Mutating a nanobody against Psb28

The target is the eukaryotic photosystem II reaction center protein Psb28: MKAVIQFIKGIEETTIPIINITRSTDGSTGTATFTFEDASIFYTIVSPESEITGMFLIDKEGTLSTRDINAKFIQGKPKTLQAIYIMKNAEAWDRFMRFMERYSDENDLTFIRA

The starting nanobody, numbered sequentially like the target, is: EVQLVESGGGLVQPGGSLRLSCAASGFTFSDYAMGWFRQAPGQEREFVALIASDGGFTDYSDSAKGRFTISRDNAKNTVYLQMNSLKPEDTGVYFCAAGSFVVNHKLPEVYNYWGQGTQVTVSS

Folding the sequences together gives this model.
Amino acid sequence: MKAVIQFIKGIEETTIPIINITRSTDGSTGTATFTFEDASIFYTIVSPESEITGMFLIDKEGTLSTRDINAKFIQGKPKTLQAIYIMKNAEAWDRFMRFMERYSDENDLTFIRA
Amino acid sequence: EVQLVESGGGLVQPGGSLRLSCAASGFTFSDYAMGWFRQAPGQEREFVALIASDGGFTDYSDSAKGRFTISRDNAKNTVYLQMNSLKPEDTGVYFCAAGSFVVNHKLPEVYNYWGQGTQVTVSS
């Protein structure tokens, strides 16, 4: 199963986000901020009842999710989605890193980690 | 407090060379990838070069390939940019950047820390 990002169940987000990853100085927590400029979901025909309530990071190990998501509008049209994913411990950090390795590899992104 | 301090900029004739240095403090330098970006007036910051934390991966912009060399000395907490065969188009402010987990390294937004920059001017 390939590593994908979804905002609506079953619909792959194809816009590659800007991903900023930080880790606390003691290594106990981490934060990843995903910024999708002109997210492909904005241009996908979905049912009128569909709404974006979270971001789902999906790979062969399962699904990571966050409800911390905001849309920014310009002239009444959605322009940017930003999602914040928080890693509360070392196990969450390692799991997120494995998703990032898979996602980066499958999308031909460099991923440089210490 | 994290600090990145660039030095080594200046005025140089076309075809000349400069060596930029970026001294880092306030974080574990060997845990960070280091990059160089440049910015001409009225332009966005442009990727120049990247070196991974252990030096095992480097990349360059098309304009830097073959002329510039990035290197690092983890014992001195310093990253370098050797710039050879300089052209007027290389003129700009050169910024050092650091990131511990860098996805799509040519984007400025993926770096955690930045220096204040050093001016490089290439003119006759």

All structures and outcomes here are computed rather than measured, so experiments could show something different.

The first trial makes H105P and V110I in CDR3, and the variant is predicted to bind far worse than its parent, the best design so far. Binder His105 hydrogen bonds to target Thr110 through both backbone and side chain and rests against Ile112, while binder Val110 only grazes the target. The variant has no reliable pose, but proline can donate neither hydrogen bond, which may explain the loss. The starting design remains the parent.

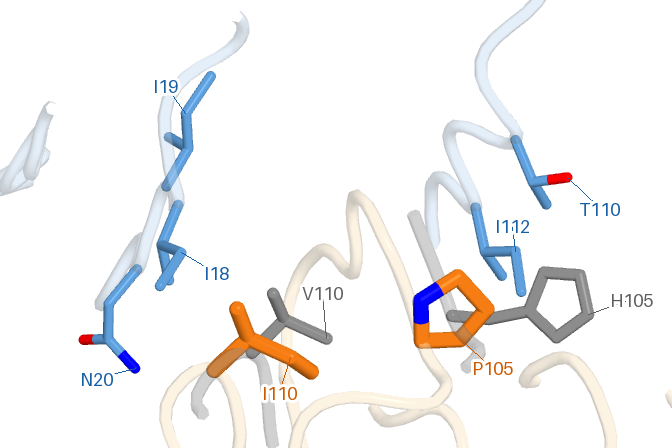
H105P and V110I near target Ile18, Asn20, Thr110 and Ile112, with old side chains gray, new ones orange and target residues blue. The close-ups each come from a single predicted structure, whose polar contacts are dashed; the text goes by what most predictions agree on, which may be fewer bonds.

S100E with H105R gives a much poorer predicted binder. In the parent, Ser100 shares a backbone hydrogen bond with target Ala114. The new contacts cannot be trusted, though a long, flexible arginine may fit poorly where the histidine ring meets target Thr110.

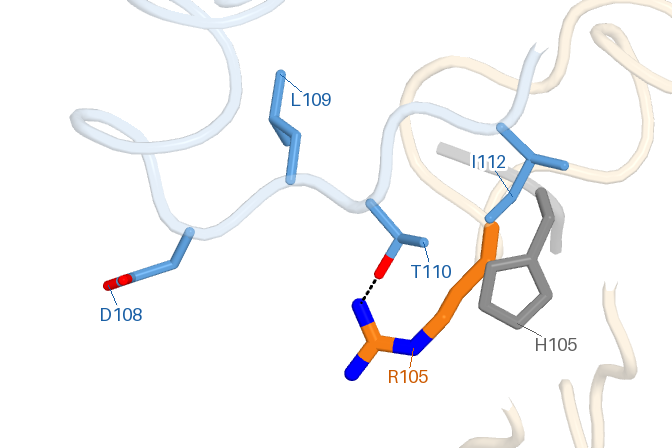
H105R beside target Asp108, Leu109, Thr110 and Ile112.

The pair L50H and V110I is expected to hurt greatly. Leu50, in the binder's CDR2, lies against target Ile112, and histidine would bring polar atoms into this hydrophobic contact. That is only an inference, since the variant's placement is uncertain and Val110 changes too.

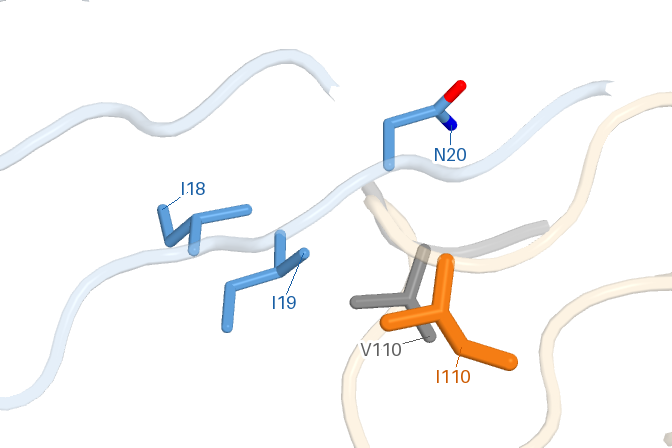
V110I laid onto the parent's pose, with target Ile18, Ile19 and Asn20.

With D31Y and S100L, the nanobody is predicted to bind much worse. Both original residues meet Ala114 at the end of the target chain, Asp31 by packing from CDR1 and Ser100 through its backbone. Two bulkier side chains might crowd this spot, although there is no dependable structure to check.

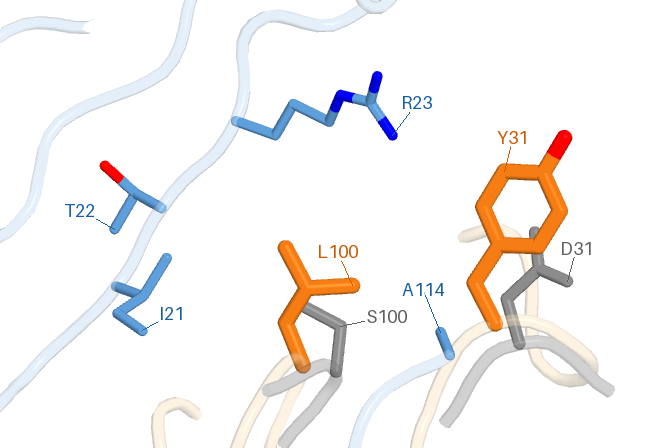
S100L and D31Y with target Ile21, Thr22, Arg23 and Ala114.

Combining D31L, S100M and V102F is predicted to be very harmful. Besides altering the same two positions, this enlarges binder Val102, whose backbone pairs with that of target Ile112. Valine favors the extended shape such pairing needs, so phenylalanine could disturb it, but the new contacts are unresolved.

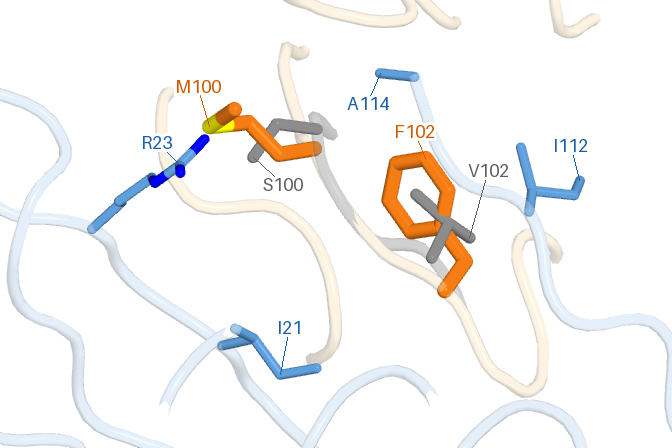
V102F and S100M among target Ile21, Arg23, Ile112 and Ala114.

Next come A52S and S53V in CDR2, which make a better predicted binder. Binder position 52 only brushes target Ile112, before and after. Val53, however, packs against target Ala114, which serine hardly reached. The added nonpolar contact plausibly outweighs the loss of the backbone hydrogen bond between that alanine and binder Ser100. Both mutations are carried forward.

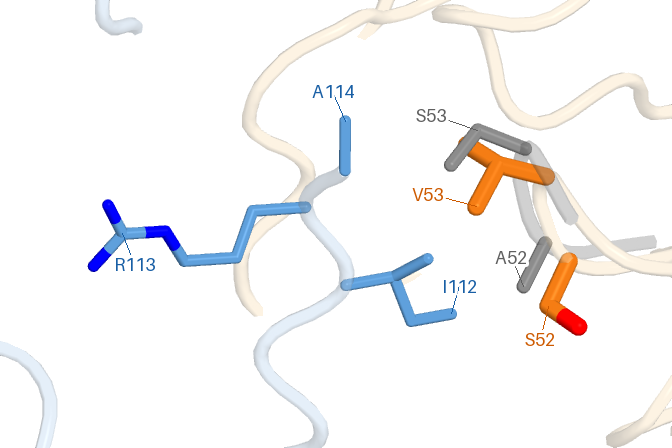
S53V and A52S beside target Ile112, Arg113 and Ala114.

On this parent, V103W, N104H and V110S are expected to hurt badly. Binder Val103 nestles among target Ile19, Met100 and Phe111, while its neighbor Asn104 touches target Leu109 and pairs with the Thr110 backbone. No credible pose emerges. Tryptophan may be too large for the valine's niche, and could push the adjoining backbone out of line.

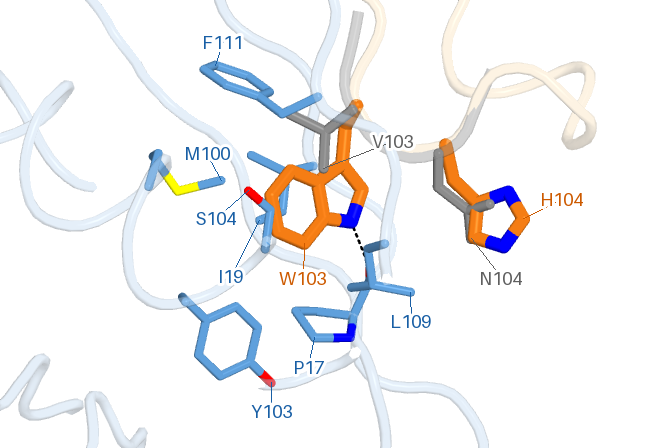
V103W and N104H with target Ile19, Met100, Leu109 and Phe111.

A variant bearing S100R, L107H and N112F is predicted to bind far worse. Of the residues replaced, only Leu107 makes a substantial contact, with target Ile18. Histidine could weaken it, and arginine would add positive charge near target Arg113, but the modelled complex is too uncertain to support either idea.

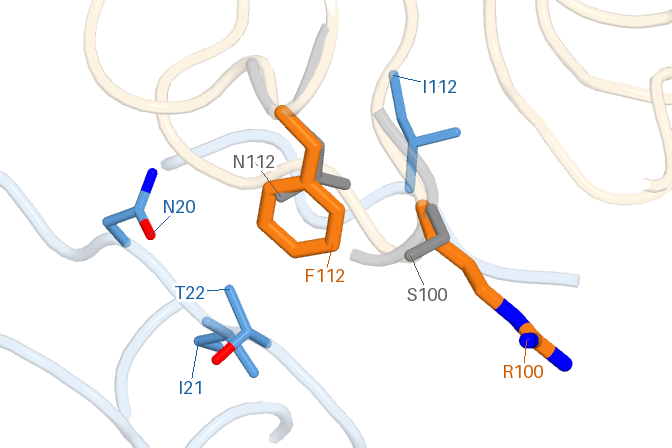
N112F and S100R laid onto the parent's pose, with target Asn20, Ile21, Thr22 and Ile112.

Together, S100E, F101I and N104Q are predicted to be helpful. Binder Ile101 keeps the phenylalanine's contacts with target Ile21, Trp93 and Arg113, giving up Arg23 and Met97 while gaining Phe111. Binder Gln104 adds a hydrogen bond to the backbone of target Pro17, and binder Glu100 comes just within reach of target Arg23, whose charge it complements. Packing is lost between binder Phe57 and target Thr110, and between binder Val103 and target Ile19. No single mutation can take the credit, and all three join the parent.

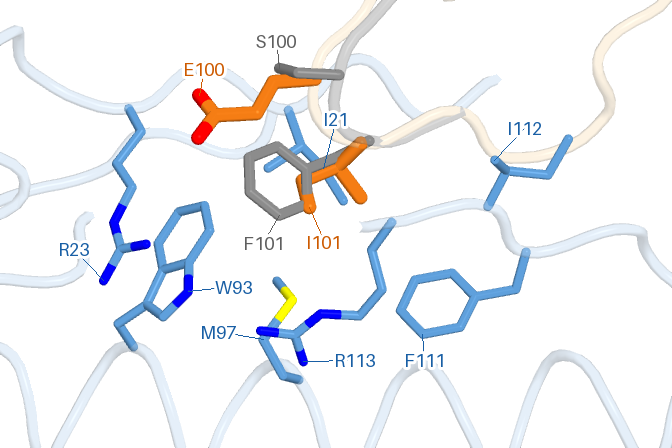
F101I and S100E among target Ile21, Arg23, Trp93, Met97 and Phe111.

L50Y plus Y111H yields a far poorer predicted binder. Binder Tyr111 only skims target Asn20, so suspicion falls more on Leu50 and its contact with target Ile112. Tyrosine, like histidine earlier, may fit badly in a space suited to leucine, though neither is tested alone or gives a reliable pose.

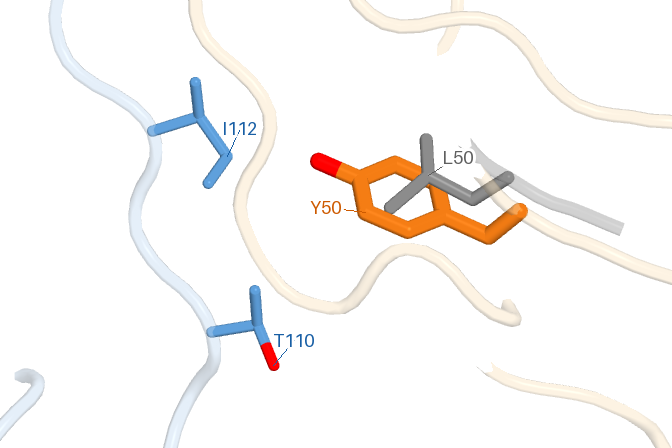
L50Y near target Thr110 and Ile112.

Introducing Q104L and H105Y is predicted to be strongly harmful. Leucine cannot make the glutamine's side-chain hydrogen bond to target Pro17, and tyrosine is unlikely to reproduce the histidine's bond to target Thr110. Where the new side chains would settle is unclear.

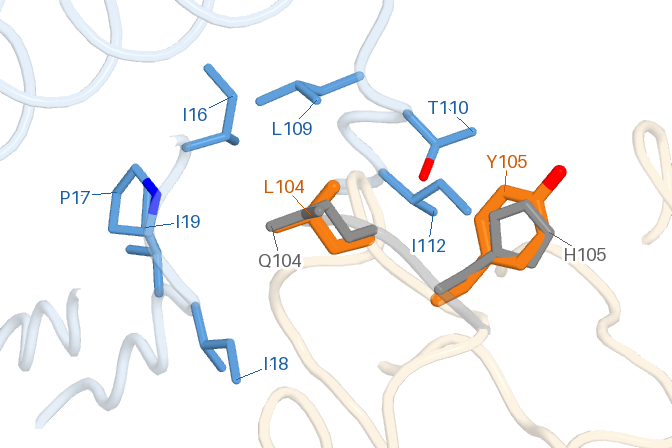
Q104L and H105Y laid onto the parent's pose, with target Pro17, Leu109, Thr110 and Ile112.

After I101F, H105K and N112D, the design is predicted to bind much worse. Phenylalanine has been accommodated at binder position 101 before, which points toward the other two mutations. Lysine removes the ring beside target Thr110, and aspartate lacks the amide of binder Asn112, which in this parent hydrogen bonds to the backbone of target Ile21. Without a trustworthy pose, these remain suggestions.

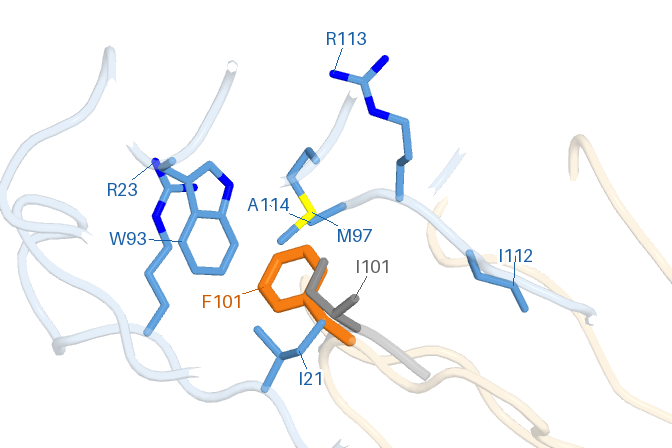
I101F among target Ile21, Arg23, Trp93, Met97 and Arg113.

The trial of Q104I and Y111L produces a much poorer predicted binder. Binder Gln104 bonds to target Pro17 and Thr110, whereas binder Tyr111 has little contact to lose. The variant cannot be placed with confidence, but isoleucine, like leucine before it, may be a poor substitute for a polar amide near target backbone.

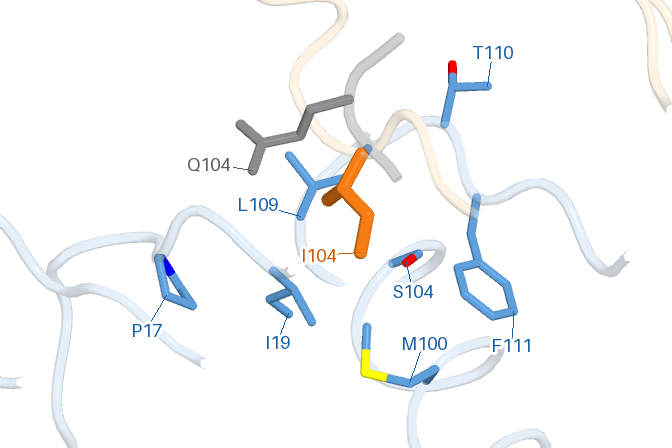
Q104I with target Pro17, Ile19, Leu109 and Thr110.

V103I, Q104N and H105R are expected to hurt severely as a set. In the parent, these consecutive residues run along target Leu109 to Ile112, with Val103 also reaching target Met100. The new arrangement is uncertain. The first two mutations are conservative, making arginine the likelier cause, although even one extra carbon can crowd a snug site.

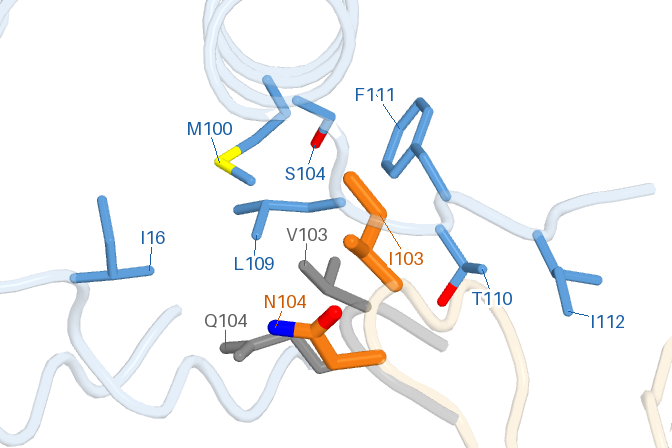
V103I and Q104N laid onto the parent's pose, with target Met100, Leu109, Thr110 and Phe111.

With D31I and Q104N, the nanobody is predicted to bind better. Binder Ile31 packs against target Ala114, which the parent's aspartate scarcely meets. Binder Asn104 retains the contact with target Leu109 and the backbone pairing with Thr110, but loses the bond to Pro17 and another to Thr110. Binder Leu107 also loses its packing with target Ile18. The nonpolar contact at the target's chain end seems the likelier source of the gain, and the Pro17 bond appears dispensable. Both mutations are kept.

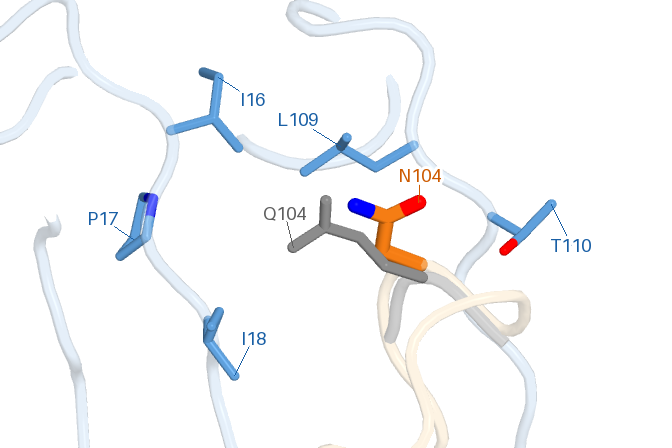
Q104N beside target Pro17, Ile18, Leu109 and Thr110.

Pairing V53S with H105R is predicted to be very harmful. Binder Ser53 gives up the packing against target Ala114. Binder Arg105 still touches and hydrogen bonds to target Thr110, but lacks the histidine's backbone bond to it and the contact with Ile112. Elsewhere, binder Asn112 loses its bond to target Ile21. Binder Val103 and Leu107 regain contact with target Ile19 and Ile18, respectively, apparently without making up the difference.

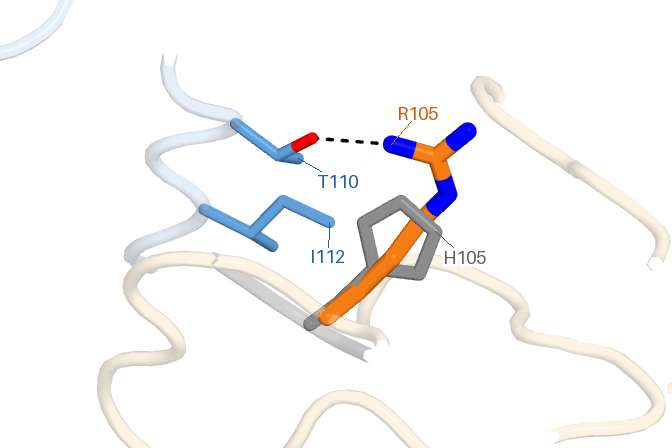
H105R next to target Thr110 and Ile112.

A33L and E109Y make a far poorer predicted binder. Binder Ala33 sits at the edge of target Ile112, while binder Glu109 lies against target Ile18 and uses its backbone to bond to Asn20. Either larger replacement might disturb the fit, but no reliable contacts are available to explain the result.

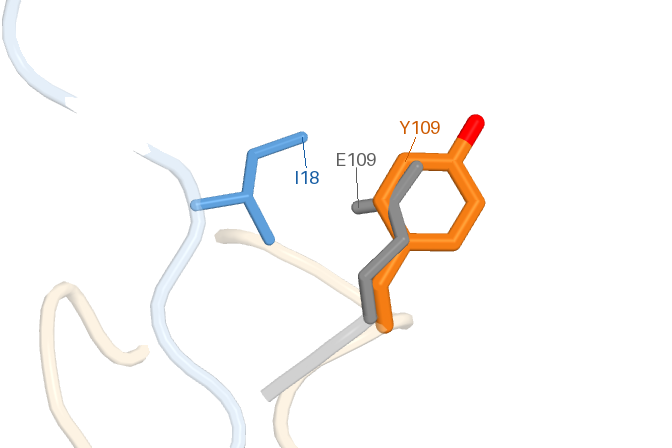
E109Y beside target Ile18.

The combination of V103L, H105Q and Y111L is expected to hurt greatly. Leucine branches differently from binder Val103, which fits against target Met100 and Phe111. Glutamine can hydrogen bond, but lacks the ring that binder His105 lays against target Thr110 and Ile112. The pose is unresolved, so it is only an inference that shape matters here as much as polarity.

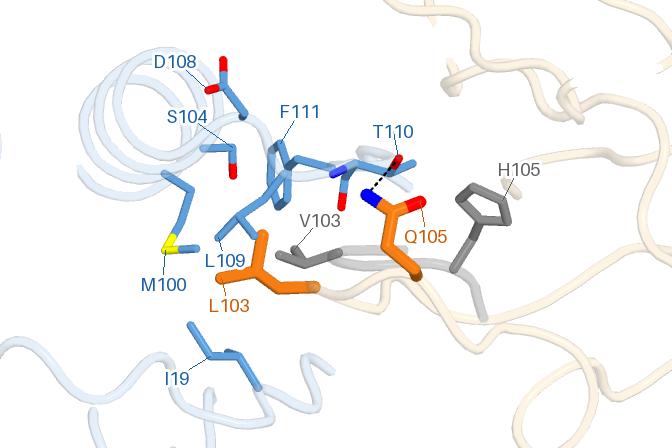
V103L and H105Q with target Ile19, Met100, Thr110 and Phe111.

Carrying V110W and N112T, the variant is predicted to bind far worse. Tryptophan adds considerable bulk where binder Val110 just brushes the target strand from Ile18 to Asn20, and threonine may be too short to keep the asparagine's bond to target Ile21. The variant has no dependable pose, and the parent is unchanged.

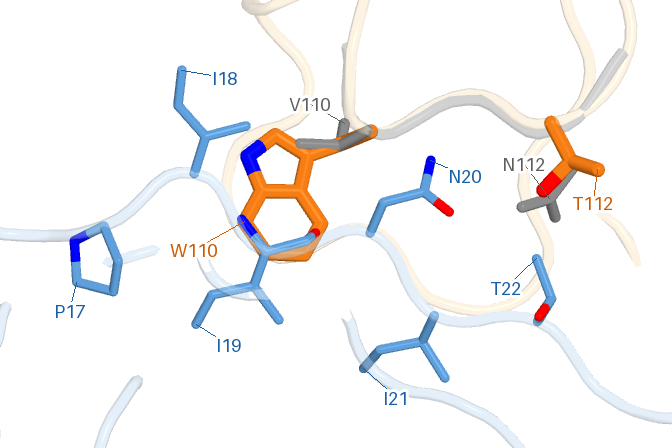
V110W and N112T laid onto the parent's pose, with target Pro17 through Thr22.

The best design overall carries D31I, A52S, S53V, S100E and F101I, with position 104 back at asparagine. It has a confidently modelled interface and is predicted to bind far better than the start.

Its sequence is: EVQLVESGGGLVQPGGSLRLSCAASGFTFSIYAMGWFRQAPGQEREFVALISVDGGFTDYSDSAKGRFTISRDNAKNTVYLQMNSLKPEDTGVYFCAAGEIVVNHKLPEVYNYWGQGTQVTVSS

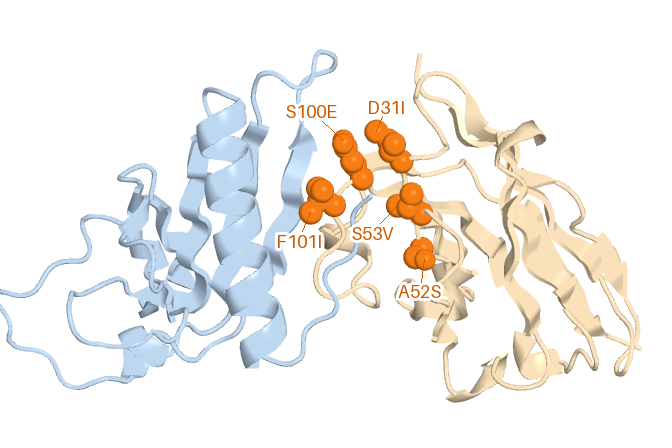
The whole final complex, with the target pale blue, the binder pale orange and side chains that differ from the start as orange spheres.

The predictions favor a binder whose CDR3 runs along the target's terminal segment, with binder Val102 and Asn104 pairing backbone to backbone with target Ile112 and Thr110. They favor histidine at binder position 105, for both hydrogen bonding and packing, and an amide side chain at 104. Compact, branched hydrophobic residues suit the adjacent surface: binder Ile101 against target Ile21, Trp93, Met97 and Phe111, and binder Val103 against target Met100 and Phe111.

Around this core, the predictions favor nonpolar cover for target Ile112, from binder Leu50 and Phe57, and for target Ala114, from binder Ile31 and Val53. Polar contacts hold the neighboring strand. In the final model, binder Glu100 forms a salt bridge with target Arg23, while binder Glu109 and Asn112 hydrogen bond to target Asn20 and Ile21.

The changes to avoid in the binder are replacing His105 or Asn112, enlarging Val103, putting a ring at position 50 and making position 104 hydrophobic. Every variant with one of these is predicted to bind far worse, although each carries other mutations that may share the blame.